# Design review: a nanobody against ribosomal protein bS16

The starting design was a 125-residue nanobody, modelled with its CDR3 along a strand of bacterial small ribosomal subunit protein bS16 and its CDR2 against the end of a helix. All structures and binding changes here were computed, and none was measured.

Target: MAVKIRLQRYGSKKRPFYRLVAADSRNKRDGRYLEIIGTYNPLTEPATVKIDEDKAQRWLAEGAQVTDTVKNLFKNAGITKKVN

Starting design: QVQLQESGGGLVQAGGSLRLSCAASGHTSRISAMGWFRQAPGKEREFVGAILRSNGRTSYADSVKDRFTISRDNAKNTVYLEMNNLKPEDTAVYYCAADTGIILGAGIPSAWAYWGQGTQVTVSS

Here is the predicted structure of the unmutated complex.
């Protein structure tokens, strides 16, 4: 099973809110996910991101891929894949 | 359990400077983010700025970004807010906040788990 860490849209049309999720990369965009890792609120200035680092590191250690958007979020948060 | 205690508030004339401190105690090794909020009378608590433990990255509200600086002393588990060129509209109770998750951006108050009791800053014209 290949896992991808991605943003998943959550909330209403007028008030978008995102979850940072680990999901099976083979799933279509149907809302399914394996675990919630964090949140992204684009409506604040600046946008607000909250990340559970322990969860993020665990999925990275298991070989999860990240989308380009998530890669940038992890860089800004100081999250890098740990070797060991 | 994390406890936060602010200090350094007071009365200052417009154009002046103050430095606030926030000392964290308890299970501080699990803190990933610390920040500052403020609340003026009759207003909602608003974001001022924050700093991350992991990489020292700071963020600030637009209204303060050229005048305020956040720094951290990791050895003392203390975060500072250096406020320069203070204006009467900076008058507020300033609150320290902390969380065990990594928080980037302005952050709404509900995103933060731990709060201090606040310190009053009054800027006279």
């Amino acid at each position: 099973m290949a896992v991808k860490i991605r943003l998943q849209r959550y909330g209403s049309k007028k008030r978008p809110f995102y979850r940072l999720v680990a999901a099976d990369s083979r799933n279509k965009r149907d809302g399914r996910y394996l675990e919630i890792i964090g949140t992204y609120n684009p409506l604040t200035e600046p946008a607000t991101v909250k990340i559970d680092e322990d969860k993020a590191q665990r999925w990275l250690a298991e070989g999860a891929q990240v989308t380009d958007t998530v890669k940038n979020l992890f860089k800004n948060a100081g999250i890098t894949k740990k070797v060991n | 359990q994390v406890q936060l205690q602010e200090s350094g508030g007071g009365l200052v004339q417009a154009g002046g400077s103050l430095r606030l401190s926030c000392a964290a105690s308890g299970h501080t090794s699990r803190i990933s983010a610390m920040g500052w909020f403020r609340q003026a009378p009759g207003k909602e608590r608003e974001f001022v700025g924050a700093i991350l433990r992991s990489n020292g990255r700071t963020s600030y509200a637009d209204s303060v970004k050229d005048r305020f600086t956040i720094s951290r002393d990791n050895a003392k588990n203390t975060v500072y807010l250096e406020m320069n060129n203070l204006k009467p509209e900076d008058t507020a109770v300033y609150y320290c906040a902390a969380d065990t998750g990594i928080i980037l951006g302005a952050g709404i108050p509900s995103a933060w788990a731990y709060w201090g009791q606040g310190t009053q800053v009054t800027v006279s014209s």

Numbering is sequential along each chain, without an antibody scheme.

In CDR3, Ile102, Leu104 and Ala106 made backbone-to-backbone hydrogen bonds with target Ile51, Val49 and Pro46, respectively. Target Lys50 formed a salt bridge with binder Asp99 and packed against binder Ile103. In CDR2, Leu52, Ser54, Asn55 and Arg57 met target Asn76, Ala77 and Gly78.

Each mutant was built on and compared with the best design so far, called the reference.

## p.Ile102Glu and p.Leu104Phe

Introducing p.Ile102Glu and p.Leu104Phe into CDR3 sharply lowered predicted affinity. Ile102 had packed against target Glu53, Ala77 and Ile79, and Leu104 against target Asn76 and Ala77. The mutant could not be placed reliably. A carboxylate near Glu53 or a bulkier ring could each have been responsible.

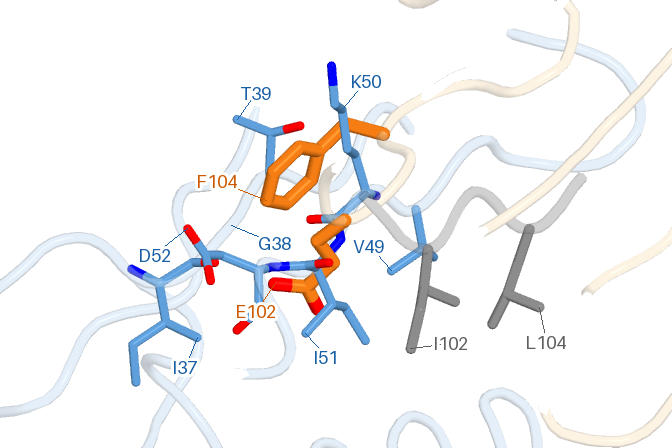
The p.Ile102Glu and p.Leu104Phe mutant is laid onto the earlier pose beside target Val49 to Asp52, with old side chains gray, new ones orange and target residues blue. Only one of the repeated predictions is pictured each time, with dashes for its possible hydrogen bonds; a bond that most other predictions lack is treated as absent in the text.

## p.Asp99Glu

The p.Asp99Glu mutant showed far poorer predicted binding. Asp99 had paired with target Lys50, and although glutamate kept the charge, no dependable pose emerged. This CDR3 position apparently could not accommodate the extra length.

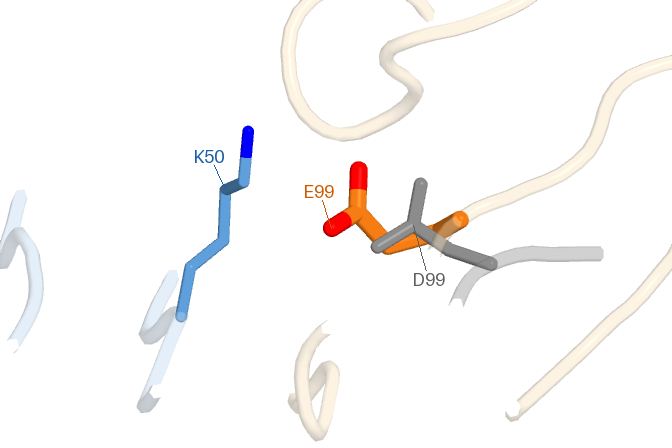
The p.Asp99Glu edit is shown with target Lys50.

## p.Ser54Arg and p.Gly105Thr

Together, p.Ser54Arg and p.Gly105Thr were predicted to reduce affinity. Ser54 in CDR2 had hydrogen-bonded to the backbone of target Ala77, while Gly105 in CDR3 grazed target Pro46 to Thr48. Both edits added bulk, but the mutant's pose was too uncertain to show which mattered.

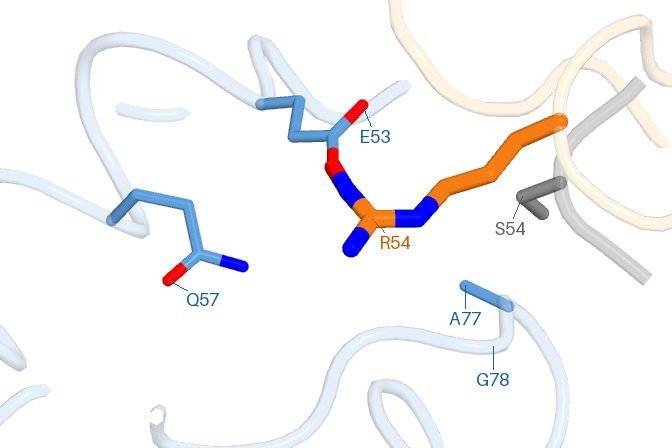
The p.Ser54Arg edit is shown with target Glu53, Ala77 and Gly78.

## p.Ser54Thr and p.Ile108Val

Against the reference, p.Ser54Thr with p.Ile108Val likely won on binding, and both edits were carried forward. Thr54 kept the hydrogen bond to target Ala77 and added packing on target Gly78, consistent with retaining a hydroxyl while gaining a methyl group. In CDR3, Val108 only brushed target Thr44, where isoleucine had packed. Neither edit was tested alone.

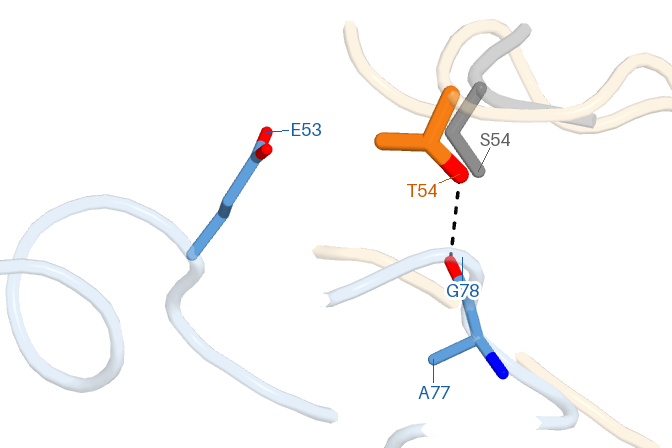
The p.Ser54Thr edit is shown with target Glu53, Ala77 and Gly78.

## p.Leu52Arg

With p.Leu52Arg in CDR2, the binder was expected to bind more tightly, and this mutant became the reference. Leucine had packed on target Ala77, whereas arginine hydrogen-bonded to its backbone, plausibly suiting an exposed carbonyl at the helix end.

The wider interface shifted too. Binder Asp99 gained packing on target Lys50, and binder Val108 on target Pro46 and Thr48. Binder Thr54 lost its hold on target Ala77 and Gly78, and binder Asn55 its hydrogen bond to target Asn76.

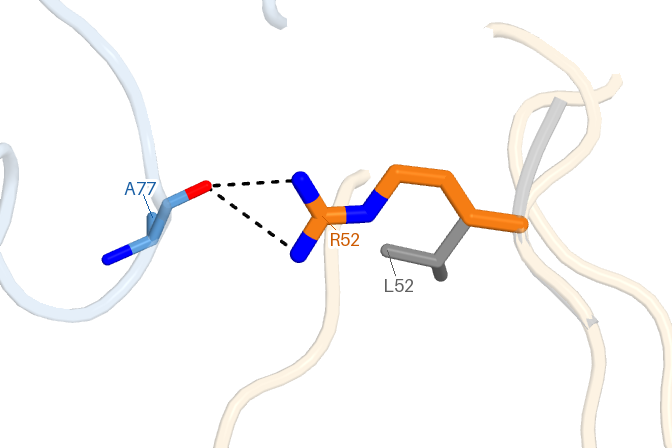
The p.Leu52Arg edit is shown with target Ala77, with the old binder laid onto the new pose.

## p.Ile103Met

The predicted effect of p.Ile103Met was to reduce binding. Both side chains packed on target Lys50, but neighbouring binder Ile102 lost its packing on target Ala77. Branched isoleucine may have steadied this stretch of CDR3 better than flexible methionine.

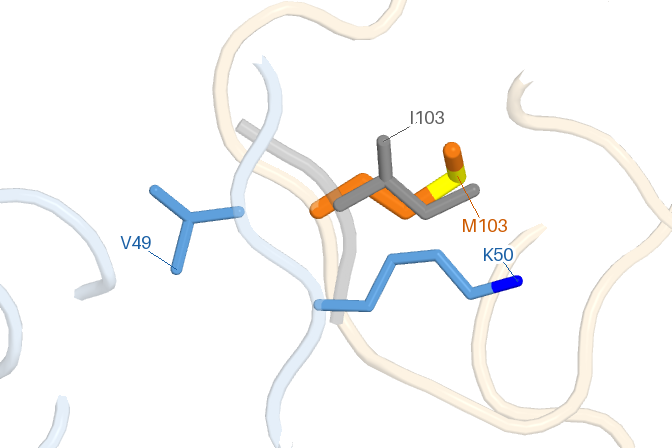
The p.Ile103Met edit is shown with target Val49 and Lys50.

## p.Asp99Leu and p.Gly101Glu

Introducing p.Asp99Leu and p.Gly101Glu into CDR3 greatly lowered predicted affinity and left no credible pose. Leucine could not replace the salt bridge to target Lys50. Gly101 had only skimmed target Ile51, and glutamate there may have brought negative charge near target Asp52. The two effects could not be separated.

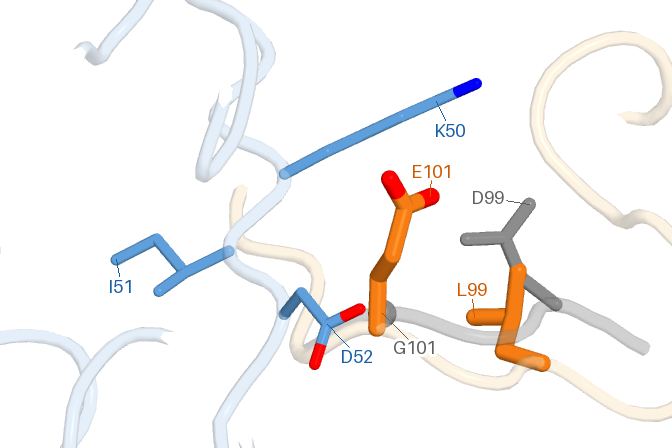
The p.Asp99Leu and p.Gly101Glu edits are shown with target Lys50, Ile51 and Asp52.

## p.Gly101Met

The p.Gly101Met mutant showed better predicted binding and became the reference. Where glycine had offered almost no contact, methionine packed along target Lys50, Ile51 and Asp52. Covering that surface apparently outweighed the lost packing of binder Asp99 on target Lys50 and of binder Ile102 on target Ala77.

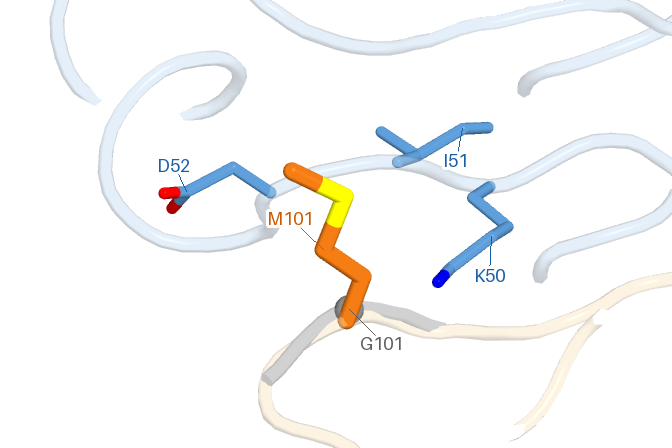
The p.Gly101Met edit is shown with target Lys50, Ile51 and Asp52.

## p.Ile102Met and p.Gly105Leu

Compared with the reference, p.Ile102Met with p.Gly105Leu was predicted to reduce affinity substantially. Met102 kept the backbone bond to target Ile51 and the packing on Glu53, but traded target Ile79 for Ile51 and Ala77. Leu105 packed on target Pro46, and binder Met101 reached target Gly38.

These added contacts did not explain the decline. Losing Ile79, or losing a glycine that the loop's shape depended on, might have contributed.

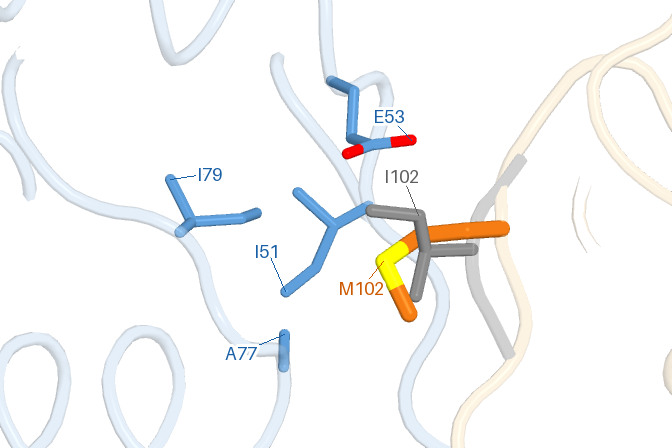
The p.Ile102Met edit is shown with target Ile51, Glu53, Ala77 and Ile79.

## p.Arg57Leu and p.Asp99Gln

The pair p.Arg57Leu and p.Asp99Gln likely lost on binding by a wide margin, and the pose became unreliable. Arg57 in CDR2 had been only loosely in touch with target Asn76 to Gly78. Neutral glutamine could not form Asp99's salt bridge to target Lys50, making it the likelier cause, though it was not isolated.

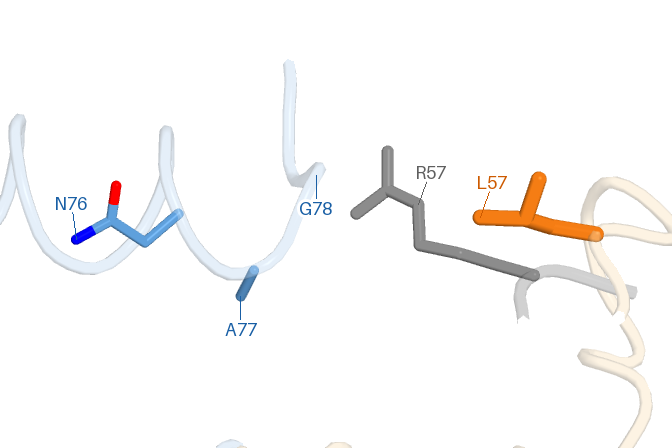
The p.Arg57Leu edit is shown with target Asn76, Ala77 and Gly78.

## p.Arg30Tyr and p.Leu104Ala

With p.Arg30Tyr and p.Leu104Ala, the binder was expected to bind less tightly. Position 30 in CDR1 made no steady target contact in either form. Ala104 kept the backbone bond to target Val49 and the packing on Ala77, but lost leucine's packing on Val49 and Asn76. The shorter side chain probably left this patch underfilled, despite a new hydrogen bond from binder Arg52 to the backbone of target Gly78.

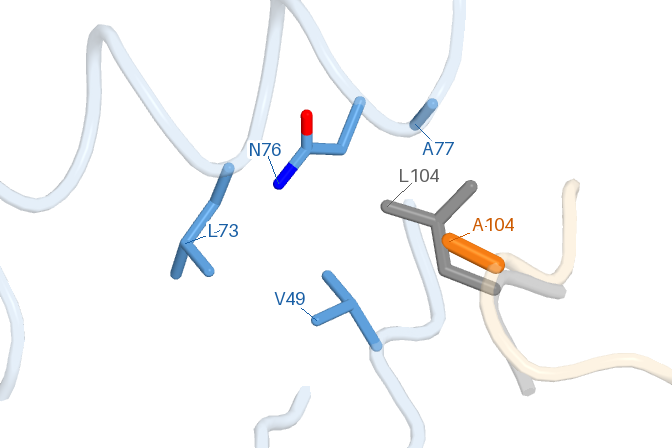
The p.Leu104Ala edit is shown with target Val49, Leu73, Asn76 and Ala77.

## p.Met101His and p.Gly107Thr

In effect, p.Met101His and p.Gly107Thr left predicted binding about where it was, and the reference stayed. Histidine covered the same target residues as methionine, Lys50 to Asp52, suggesting some latitude in side-chain type. Thr107 grazed target Pro46 where glycine had no steady contact, while binder Ile103 lost its packing on target Lys50.

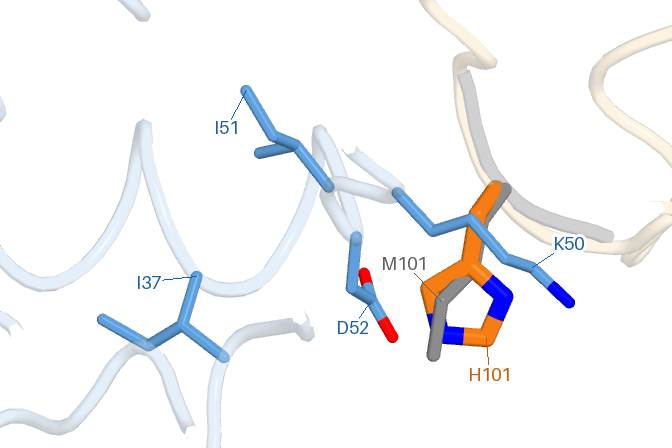
The p.Met101His edit is shown with target Lys50, Ile51, Asp52 and Ile37.

## p.Asp99Arg

Introducing p.Asp99Arg severely lowered predicted affinity, and no trustworthy pose was found. The edit replaced the salt-bridge partner of target Lys50 with a long, like-charged side chain. Taken with the glutamate result, this suggested that both charge and length mattered.

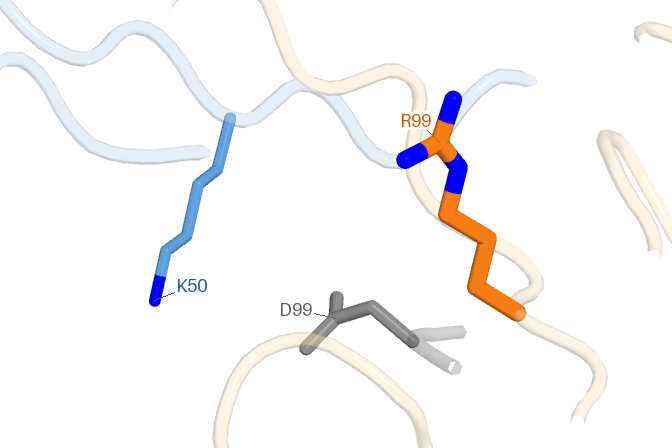
The p.Asp99Arg edit is shown with target Lys50.

## p.Leu104Trp

The p.Leu104Trp mutant showed much poorer predicted binding. Tryptophan retained the backbone bond to target Val49 and the packing on Val49 and Asn76, but lost Ala77. The large, rigid ring probably fitted poorly between strand and helix, where alanine had seemed too small.

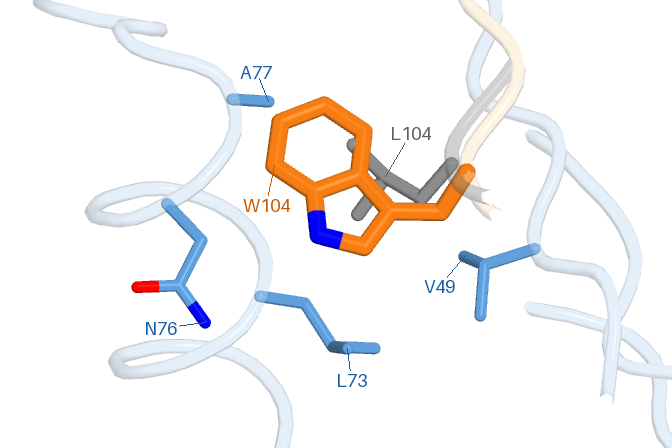
The p.Leu104Trp edit is shown with target Val49, Leu73, Asn76 and Ala77.

## p.Arg57Thr

The p.Arg57Thr edit was predicted to roughly preserve affinity and was not adopted. Arginine's glancing contacts with target Asn76 to Gly78 disappeared at little apparent cost. This pointed further to position 99 as the cause of the earlier paired loss.

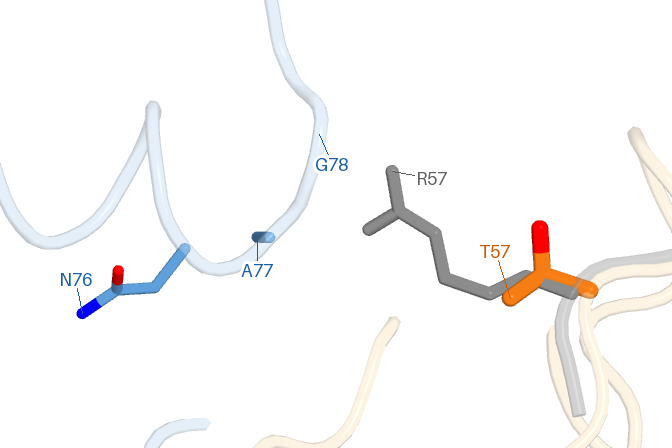
The p.Arg57Thr edit is shown with target Asn76, Ala77 and Gly78.

## p.Arg30Thr

Against the reference, p.Arg30Thr likely tied on binding and was not kept. Neither side chain engaged the target steadily, consistent with this CDR1 position lying outside the working interface.

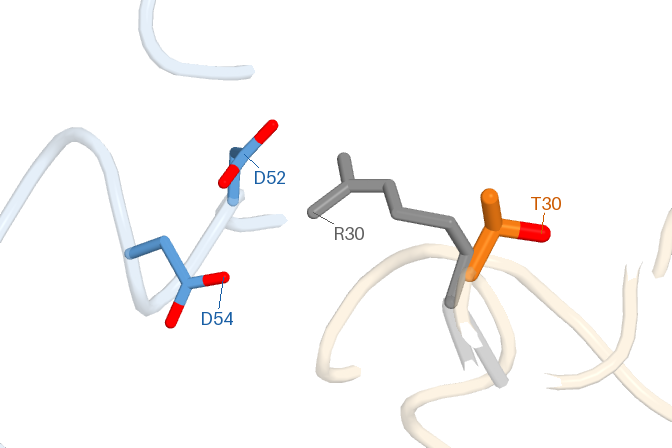
The p.Arg30Thr edit is shown with target Asp52 and Asp54.

## The resulting design

The best design carried p.Leu52Arg, p.Ser54Thr, p.Gly101Met and p.Ile108Val, and was predicted to bind far better than the start.

Final design: QVQLQESGGGLVQAGGSLRLSCAASGHTSRISAMGWFRQAPGKEREFVGAIRRTNGRTSYADSVKDRFTISRDNAKNTVYLEMNNLKPEDTAVYYCAADTMIILGAGVPSAWAYWGQGTQVTVSS

Its interface was modelled with confidence. In this model, binder Arg52 also formed a salt bridge with target Glu53, and binder Val108 packed on target Thr44, Pro46 and Thr48.

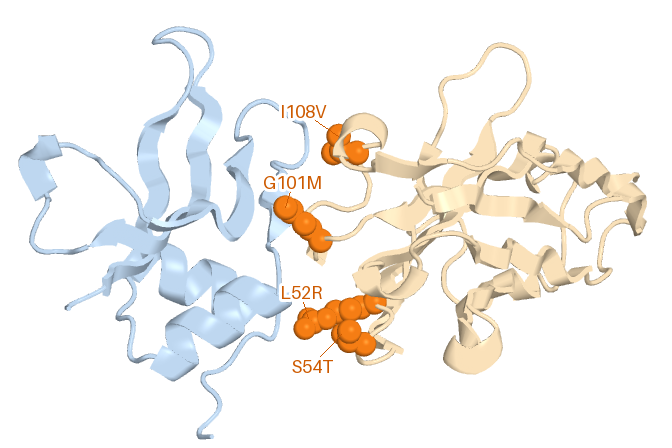
The final complex is shown with the target pale blue, the binder pale orange and the side chains that differ from the start as orange spheres.

## What this target wants from a binder

The predictions favored a CDR3 paired with the target strand through the backbones of binder residues 102 and 104. Around target Lys50, they favored a short acid, Asp99, with branched Ile103 alongside. Position 101 did best with a sizeable, largely uncharged side chain covering target Lys50 to Asp52: methionine, or possibly histidine. Between strand and helix, medium aliphatic residues were preferred, with Ile102 against target Glu53 and Ile79, and Leu104 against target Val49, Asn76 and Ala77.

In CDR2, the predictions favored Arg52, able to reach both target Glu53 and the Ala77 backbone. Thr54 and Val108 were supported only as a pair, and binder positions 30 and 57 each tolerated threonine.

The clearest things to avoid were changing the length or charge of Asp99, placing tryptophan at 104 and placing methionine at 103. Replacing Ile102 or Gly105, or putting alanine or phenylalanine at 104, also looked unfavorable, although that evidence came only from paired edits.